# Shaping a nanobody against flagellar protein FliL

The target was flagellar protein FliL from Sphingomonas: MRRSLLRALLPLVLVAADRGADIRGYITDRPIVYVDPIELPLFEGGTISGRMRVRLALQASDSNGALRLYQQRPEARSALLIALIDFDRAECGPLAPINAERMSGVLNRAMQRTGMSDARQVLILEVTSEPI

The starting nanobody, numbered sequentially rather than by an antibody scheme, was: QVQLQESGGGLVQAGGSLRLTCALSERTSNLYAVGWFRQPPGKEREFVASLYWSSGNPHYTDSVKGRFTISRDNAENTLYLQMNSLKTEDTAVYYCAARPLSRGSNYGRVDYWGQGTQVTVSS

All structures were computed rather than measured, and every verdict on binding was a prediction drawn from a modelled interface.

## CDR3 and its CDR2 neighbours

The first mutant changed binder Arg103 to Gln in CDR3 and was predicted to be tolerated, with no real gain or loss. The arginine had only grazed target Glu130 and Pro131, and the glutamine made no lasting contact, so little seemed to be at stake in this pose. The starting design remained the template, the best design so far and the parent of the next mutant.

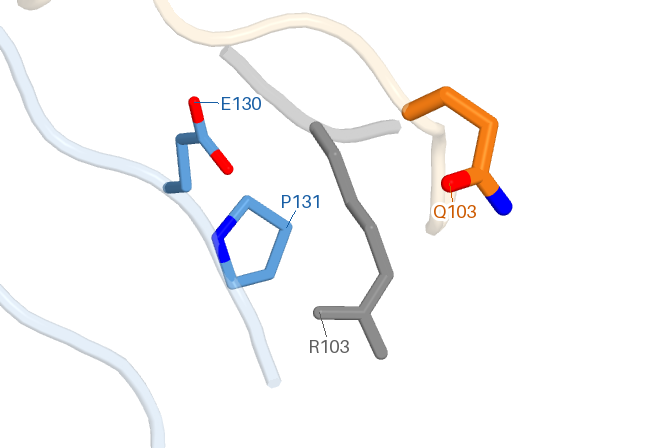
Binder Arg103 to Gln, with the old side chain in gray, the new one in orange, and target Glu130 and Pro131 in blue. Dashes in these pictures mark polar contacts in a single prediction; the text goes by what most predictions agree on, which may be fewer bonds.

Combining Arg103 to Ser, Ser105 to Ala, Asn106 to Ser and Gly108 to Tyr in CDR3 was predicted to be damaging. In the template, binder Ser105 made a backbone-to-backbone hydrogen bond with target Ser129, while the other three positions met the target only lightly. The mutant could not be placed reliably. Alanine can make the same backbone bond, so an altered loop shape was one possible cause.

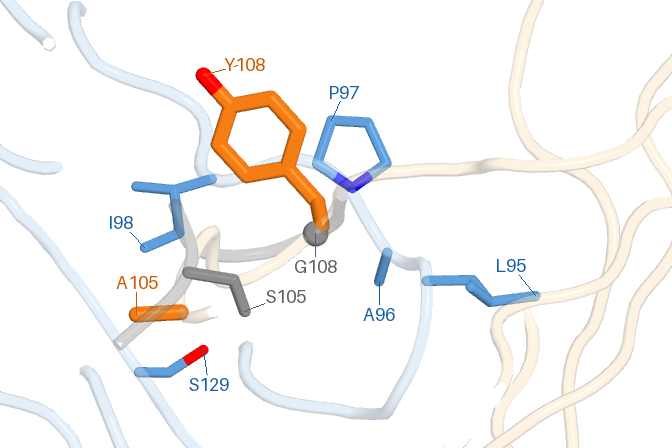
Binder Gly108 to Tyr and Ser105 to Ala, with target Leu95 through Ile98 and Ser129.

His59 to Val in CDR2, together with Arg99 to His, Ser102 to Trp and Ser105 to Thr in CDR3, was predicted to be severely damaging. Binder His59 had hydrogen-bonded to the backbone of target Glu91. Binder Arg99 had rested on target Leu95 and bonded to both the backbone and side chain of target Ser129. No dependable pose emerged, but valine has no polar side-chain group and histidine lacks arginine's reach, so these bonds may have been lost.

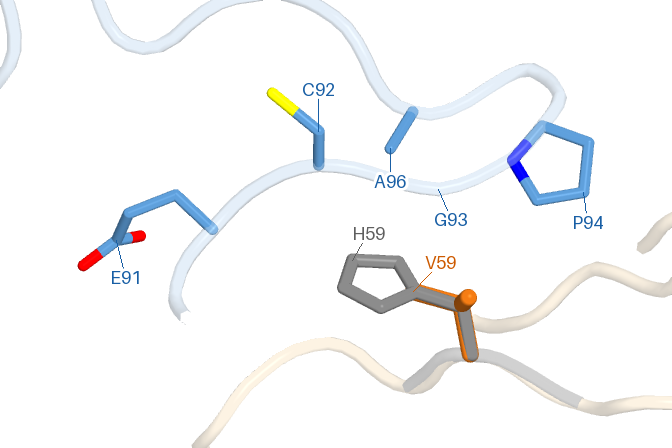
Binder His59 to Val, overlaid on the template's pose, with target Glu91, Gly93 and Pro94.

The prediction was also damaging for Ser55 to Tyr in CDR2 with Leu101 to Asn, Ser105 to Thr and Tyr107 to Phe in CDR3. Binder Leu101 had lain against target Pro131. Binder Tyr107 had occupied a largely hydrophobic patch including target Met52, Cys92, Ile98 and Val127, and had hydrogen-bonded to the backbone of target Gly93. Without a trustworthy model of the mutant, the contacts could not explain the loss.

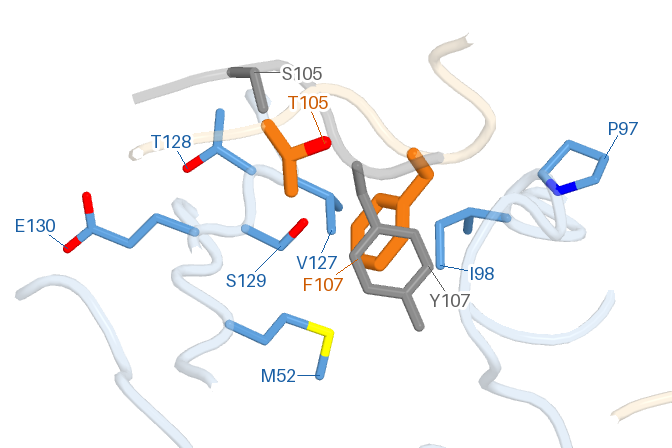
Binder Tyr107 to Phe and Ser105 to Thr, overlaid on the template's pose, with target Met52, Ile98, Val127 and Ser129.

On its own, Leu101 to Arg in CDR3 was predicted to be advantageous. Packing against target Pro131 gave way to a hydrogen bond with the backbone of Ile132, the target's last residue. A long, positively charged hydrogen-bond donor plausibly suited this chain end better than leucine did. This mutant became the template.

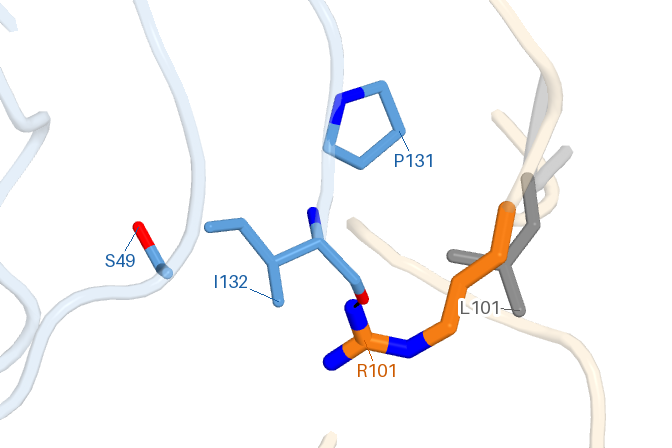
Binder Leu101 to Arg, with target Ser49, Pro131 and Ile132.

## Around target Glu44, Pro94 and Leu95

Leu51 to Lys in CDR2 was predicted to be damaging. The leucine had made only glancing contact with target Pro94, and the mutant had no reliable pose, so the contacts offered little explanation. This position usually faces into a nanobody's core, where a charge could have unsettled the loop.

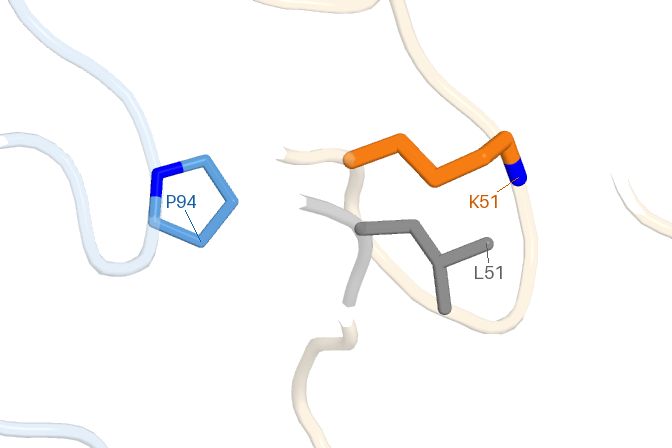
Binder Leu51 to Lys, with target Pro94.

Pairing Ser54 to Pro in CDR2 with Tyr107 to Phe in CDR3 gave a damaging prediction. Binder Ser54 had hydrogen-bonded to target Glu44, and binder Tyr107 to the backbone of target Gly93. Each mutation removed a hydroxyl, and proline also restricts the backbone. The complex could not be modelled with confidence, and the two effects could not be separated.

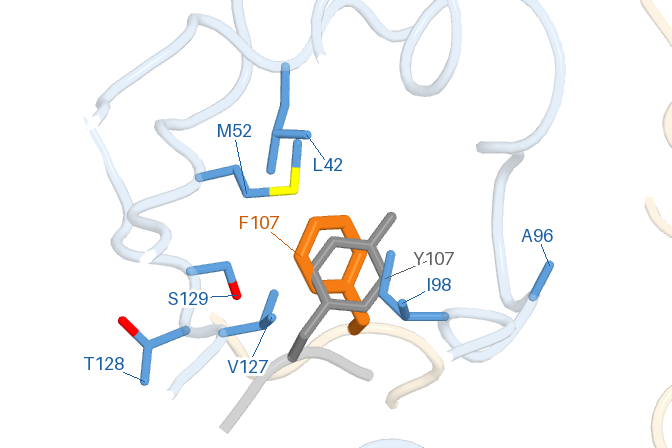
Binder Tyr107 to Phe, with target Leu42, Met52, Ile98 and Val127.

The single mutation Val34 to Pro in CDR1 was predicted to be severely damaging. The valine had scarcely reached target Leu95, and no convincing pose was found for the mutant. Proline lacks a backbone NH and may have disrupted the strand carrying binder Ala33 and Phe37, both of which pressed on target Leu95.

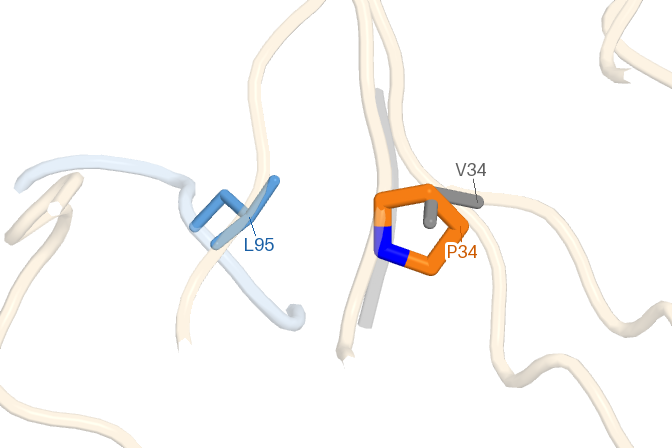
Binder Val34 to Pro, overlaid on the template's pose, with target Leu95.

## The loops facing the target's strands

A mutant carrying Ser55 to Arg in CDR2 and Pro100 to Gly, Gly104 to Arg and Tyr107 to Phe in CDR3 was predicted to be advantageous. The largest change in contacts came at binder position 104. Where glycine had hardly met the target, arginine formed salt bridges with target Glu39 and Glu130 and hydrogen-bonded to target Thr128, despite the like charge of target Arg51 nearby.

Binder Arg55 stayed on target Glu44, giving up a side-chain hydrogen bond but reaching target Thr47, while binder Gly100 just brushed target Pro131. Binder Phe107 lost the bond to target Gly93 but kept its hydrophobic packing and its backbone pairing with target Val127, so the hydroxyl was dispensable in this setting. The salt bridges were a plausible source of the gain, although no mutation was isolated. All four passed into the new template.

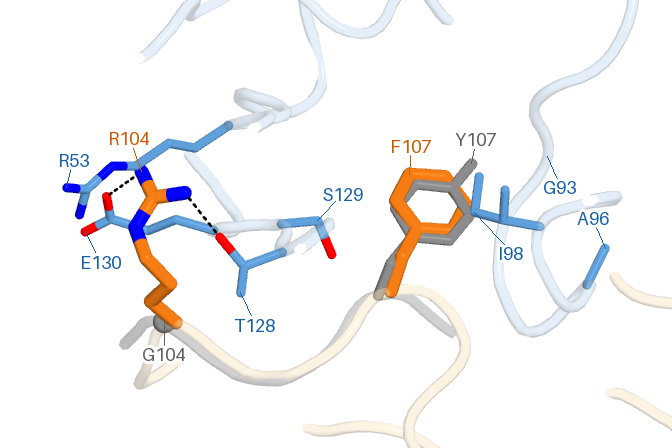
Binder Tyr107 to Phe and Gly104 to Arg, with target Arg53, Ile98, Thr128 and Glu130.

Changing Tyr32 to Leu in CDR1 while reverting Arg104 to Gly in CDR3 was predicted to be highly damaging. Binder Tyr32 had lain against target Ser49 and Pro131 and bonded to the backbone of that serine. Leucine could not supply this bond, nor glycine the salt bridges of binder Arg104. Either loss may have mattered, but the mutant's placement was too uncertain to tell.

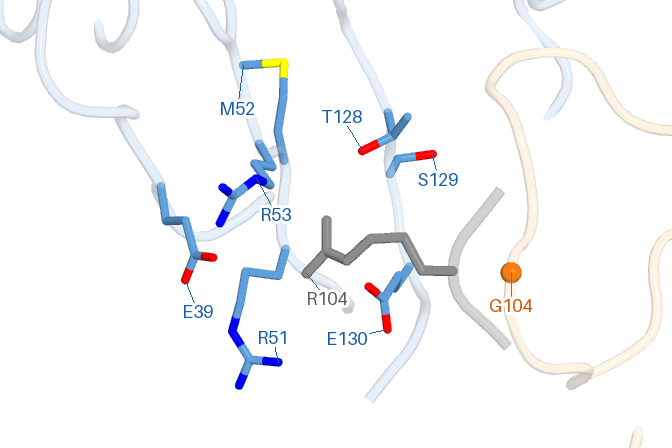
Binder Arg104 to Gly, with target Glu39, Arg51, Thr128 and Glu130.

Another severely damaging prediction came from binder Tyr32 to Met, Leu51 to Thr, Arg101 to Tyr and Ser105 to Gln, spread over all three CDRs. Binder Met32 sat against target Glu44 and Pro94 instead of Ser49 and Pro131, and binder Thr51 stayed peripheral. Binder Tyr101 lost the bond to target Ile132, and both Gln105 and the unchanged Arg99 of the binder lost their bonds to the backbone of target Ser129. CDR3 thus appeared to have loosened from the target's last strand.

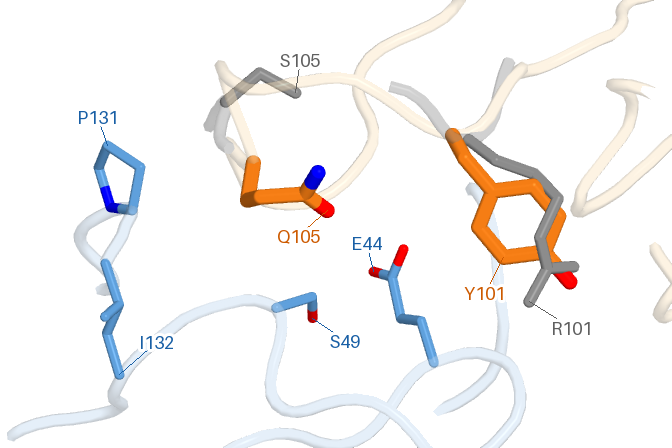
Binder Ser105 to Gln and Arg101 to Tyr, with the template overlaid on the new pose and target Glu44, Ser49, Pro131 and Ile132 drawn.

Together, binder Tyr32 to Ser, Tyr52 to Lys, Arg103 to Lys and Gly108 to Leu were predicted to be damaging. The pose shifted and new contacts appeared: Lys52 in CDR2 hydrogen-bonded to target Thr47 and Ser49, and Leu108 in CDR3 leaned on target Ser129. However, binder Ser32 held no stable contact, binder Ala33 left target Pro94, and binder Arg55 left target Glu44. The new contacts apparently did not repay those lost.

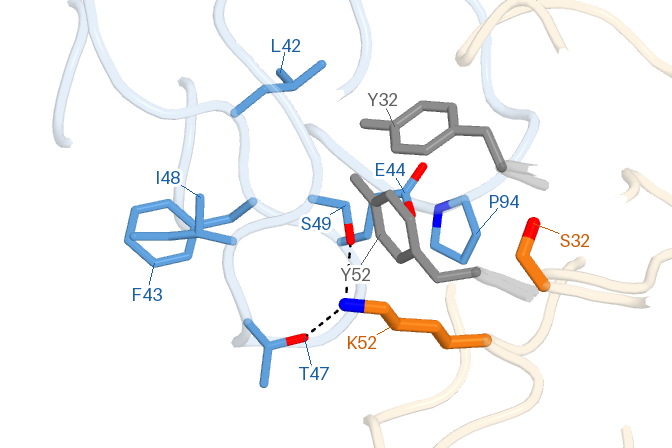
Binder Tyr52 to Lys and Tyr32 to Ser, with target Glu44, Thr47, Ser49 and Pro94.

Tyr52 to Arg and Ser54 to Tyr in CDR2, with Ala97 to Tyr and Ser105 to Val in CDR3, were predicted to be strongly damaging. Binder Tyr52 had covered target Glu44, Ser49 and Pro94, binder Ser54 had bonded to that glutamate, and binder Ala97 had skimmed target Leu95. No credible pose resulted. Putting large rings at two small positions may have caused crowding.

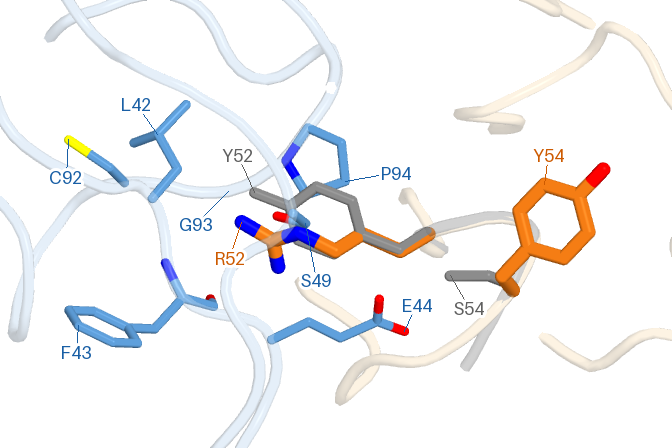
Binder Tyr52 to Arg and Ser54 to Tyr, overlaid on the template's pose, with target Glu44, Ser49 and Pro94.

## CDR3 beside target Val127

Asn106 to Met alone in CDR3 was predicted to be damaging. The asparagine had lightly touched target Glu126, Val127 and Thr128. Methionine settled against target Glu126, probably a poor partner for a hydrophobic side chain, and binder Gly56 lost its backbone hydrogen bond to target Glu44. The template kept its asparagine.

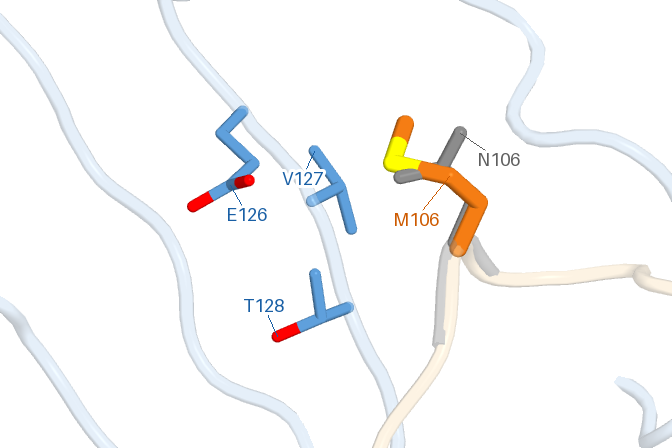
Binder Asn106 to Met, with target Glu126, Val127 and Thr128.

When Asn106 to Met was joined by Gly108 to Asp, the mutant was predicted to be advantageous and became the template. Binder Met106 now lay against target Met52, Ile98 and Val127 through Ser129, and paired its backbone with those of target Ile98 and Val127. Binder Asp108 had no persistent target contact, where glycine had grazed target Leu95 and Ala96. Yet it was the only difference from the previous mutant, which suggested that it acted through loop shape.

The loop seemed to have slid by one residue. Binder Met106 took over much of the former site of Phe107, which now met target Ile98, Ala100, Ile124 and Val127. Binder Arg104 paired with the backbone of target Ser129, and binder Arg103 formed the salt bridge to target Glu130. Some contacts were given up, including the bonds from binder Tyr32 to target Ser49 and from binder Ser50 to target Pro94.

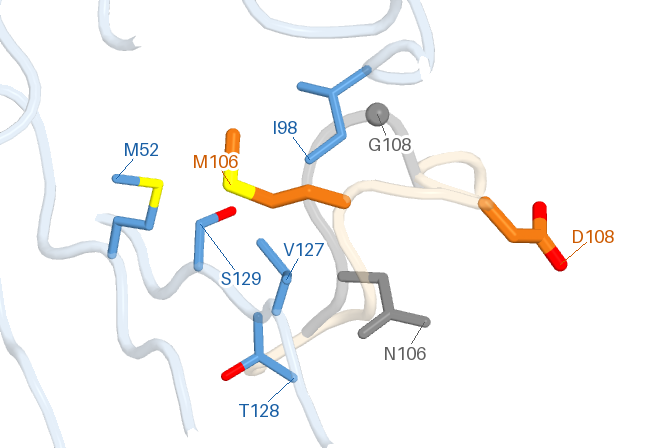
Binder Asn106 to Met and Gly108 to Asp, with the template overlaid on the new pose and target Met52, Ile98 and Val127 through Ser129 drawn.

## The whole interface

The best design carried Ser55 to Arg, Pro100 to Gly, Leu101 to Arg, Gly104 to Arg, Asn106 to Met, Tyr107 to Phe and Gly108 to Asp. It was predicted to be far better than the start, and its interface was modelled with confidence.

Its sequence was: QVQLQESGGGLVQAGGSLRLTCALSERTSNLYAVGWFRQPPGKEREFVASLYWSRGNPHYTDSVKGRFTISRDNAENTLYLQMNSLKTEDTAVYYCAARGRSRRSMFDRVDYWGQGTQVTVSS

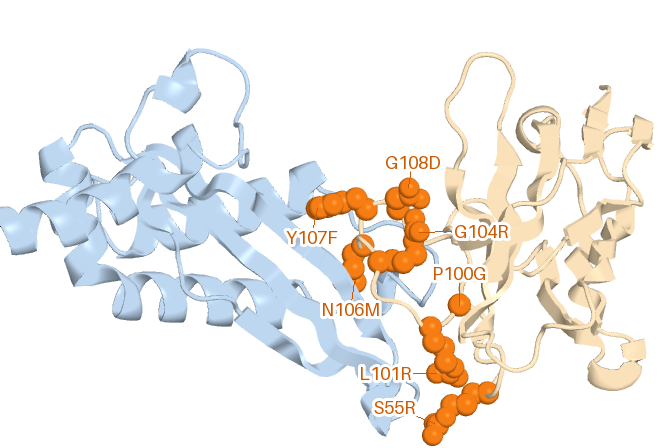
The final complex, with the target in pale blue, the binder in pale orange and side chains that differ from the start as orange spheres.

The predictions favored a CDR3 that paired its backbone with target Ile98, Val127 and Ser129 and placed hydrophobic side chains, here Met106 and Phe107, on the patch around target Met52, Ile98 and Val127. Methionine was favored only alongside binder Asp108. Arginines suited the polar border, with binder Arg99 at target Ser129, Arg101 at target Ile132, Arg103 or Arg104 at target Glu130, and Arg109 at the backbone of target Gly93 and Ala96. Aromatic and small binder residues (Tyr32, Ala33, Phe37, Phe47, Ser50 and Tyr52) enclosed target Pro94 and Leu95, while CDR2 covered target Glu44.

The predictions disfavored proline at binder position 34 and lysine at 51. Mutants that replaced binder Tyr32, Tyr52, Ser54 or Ser105 also fared poorly, but each carried other mutations, so the case for keeping those residues was less certain.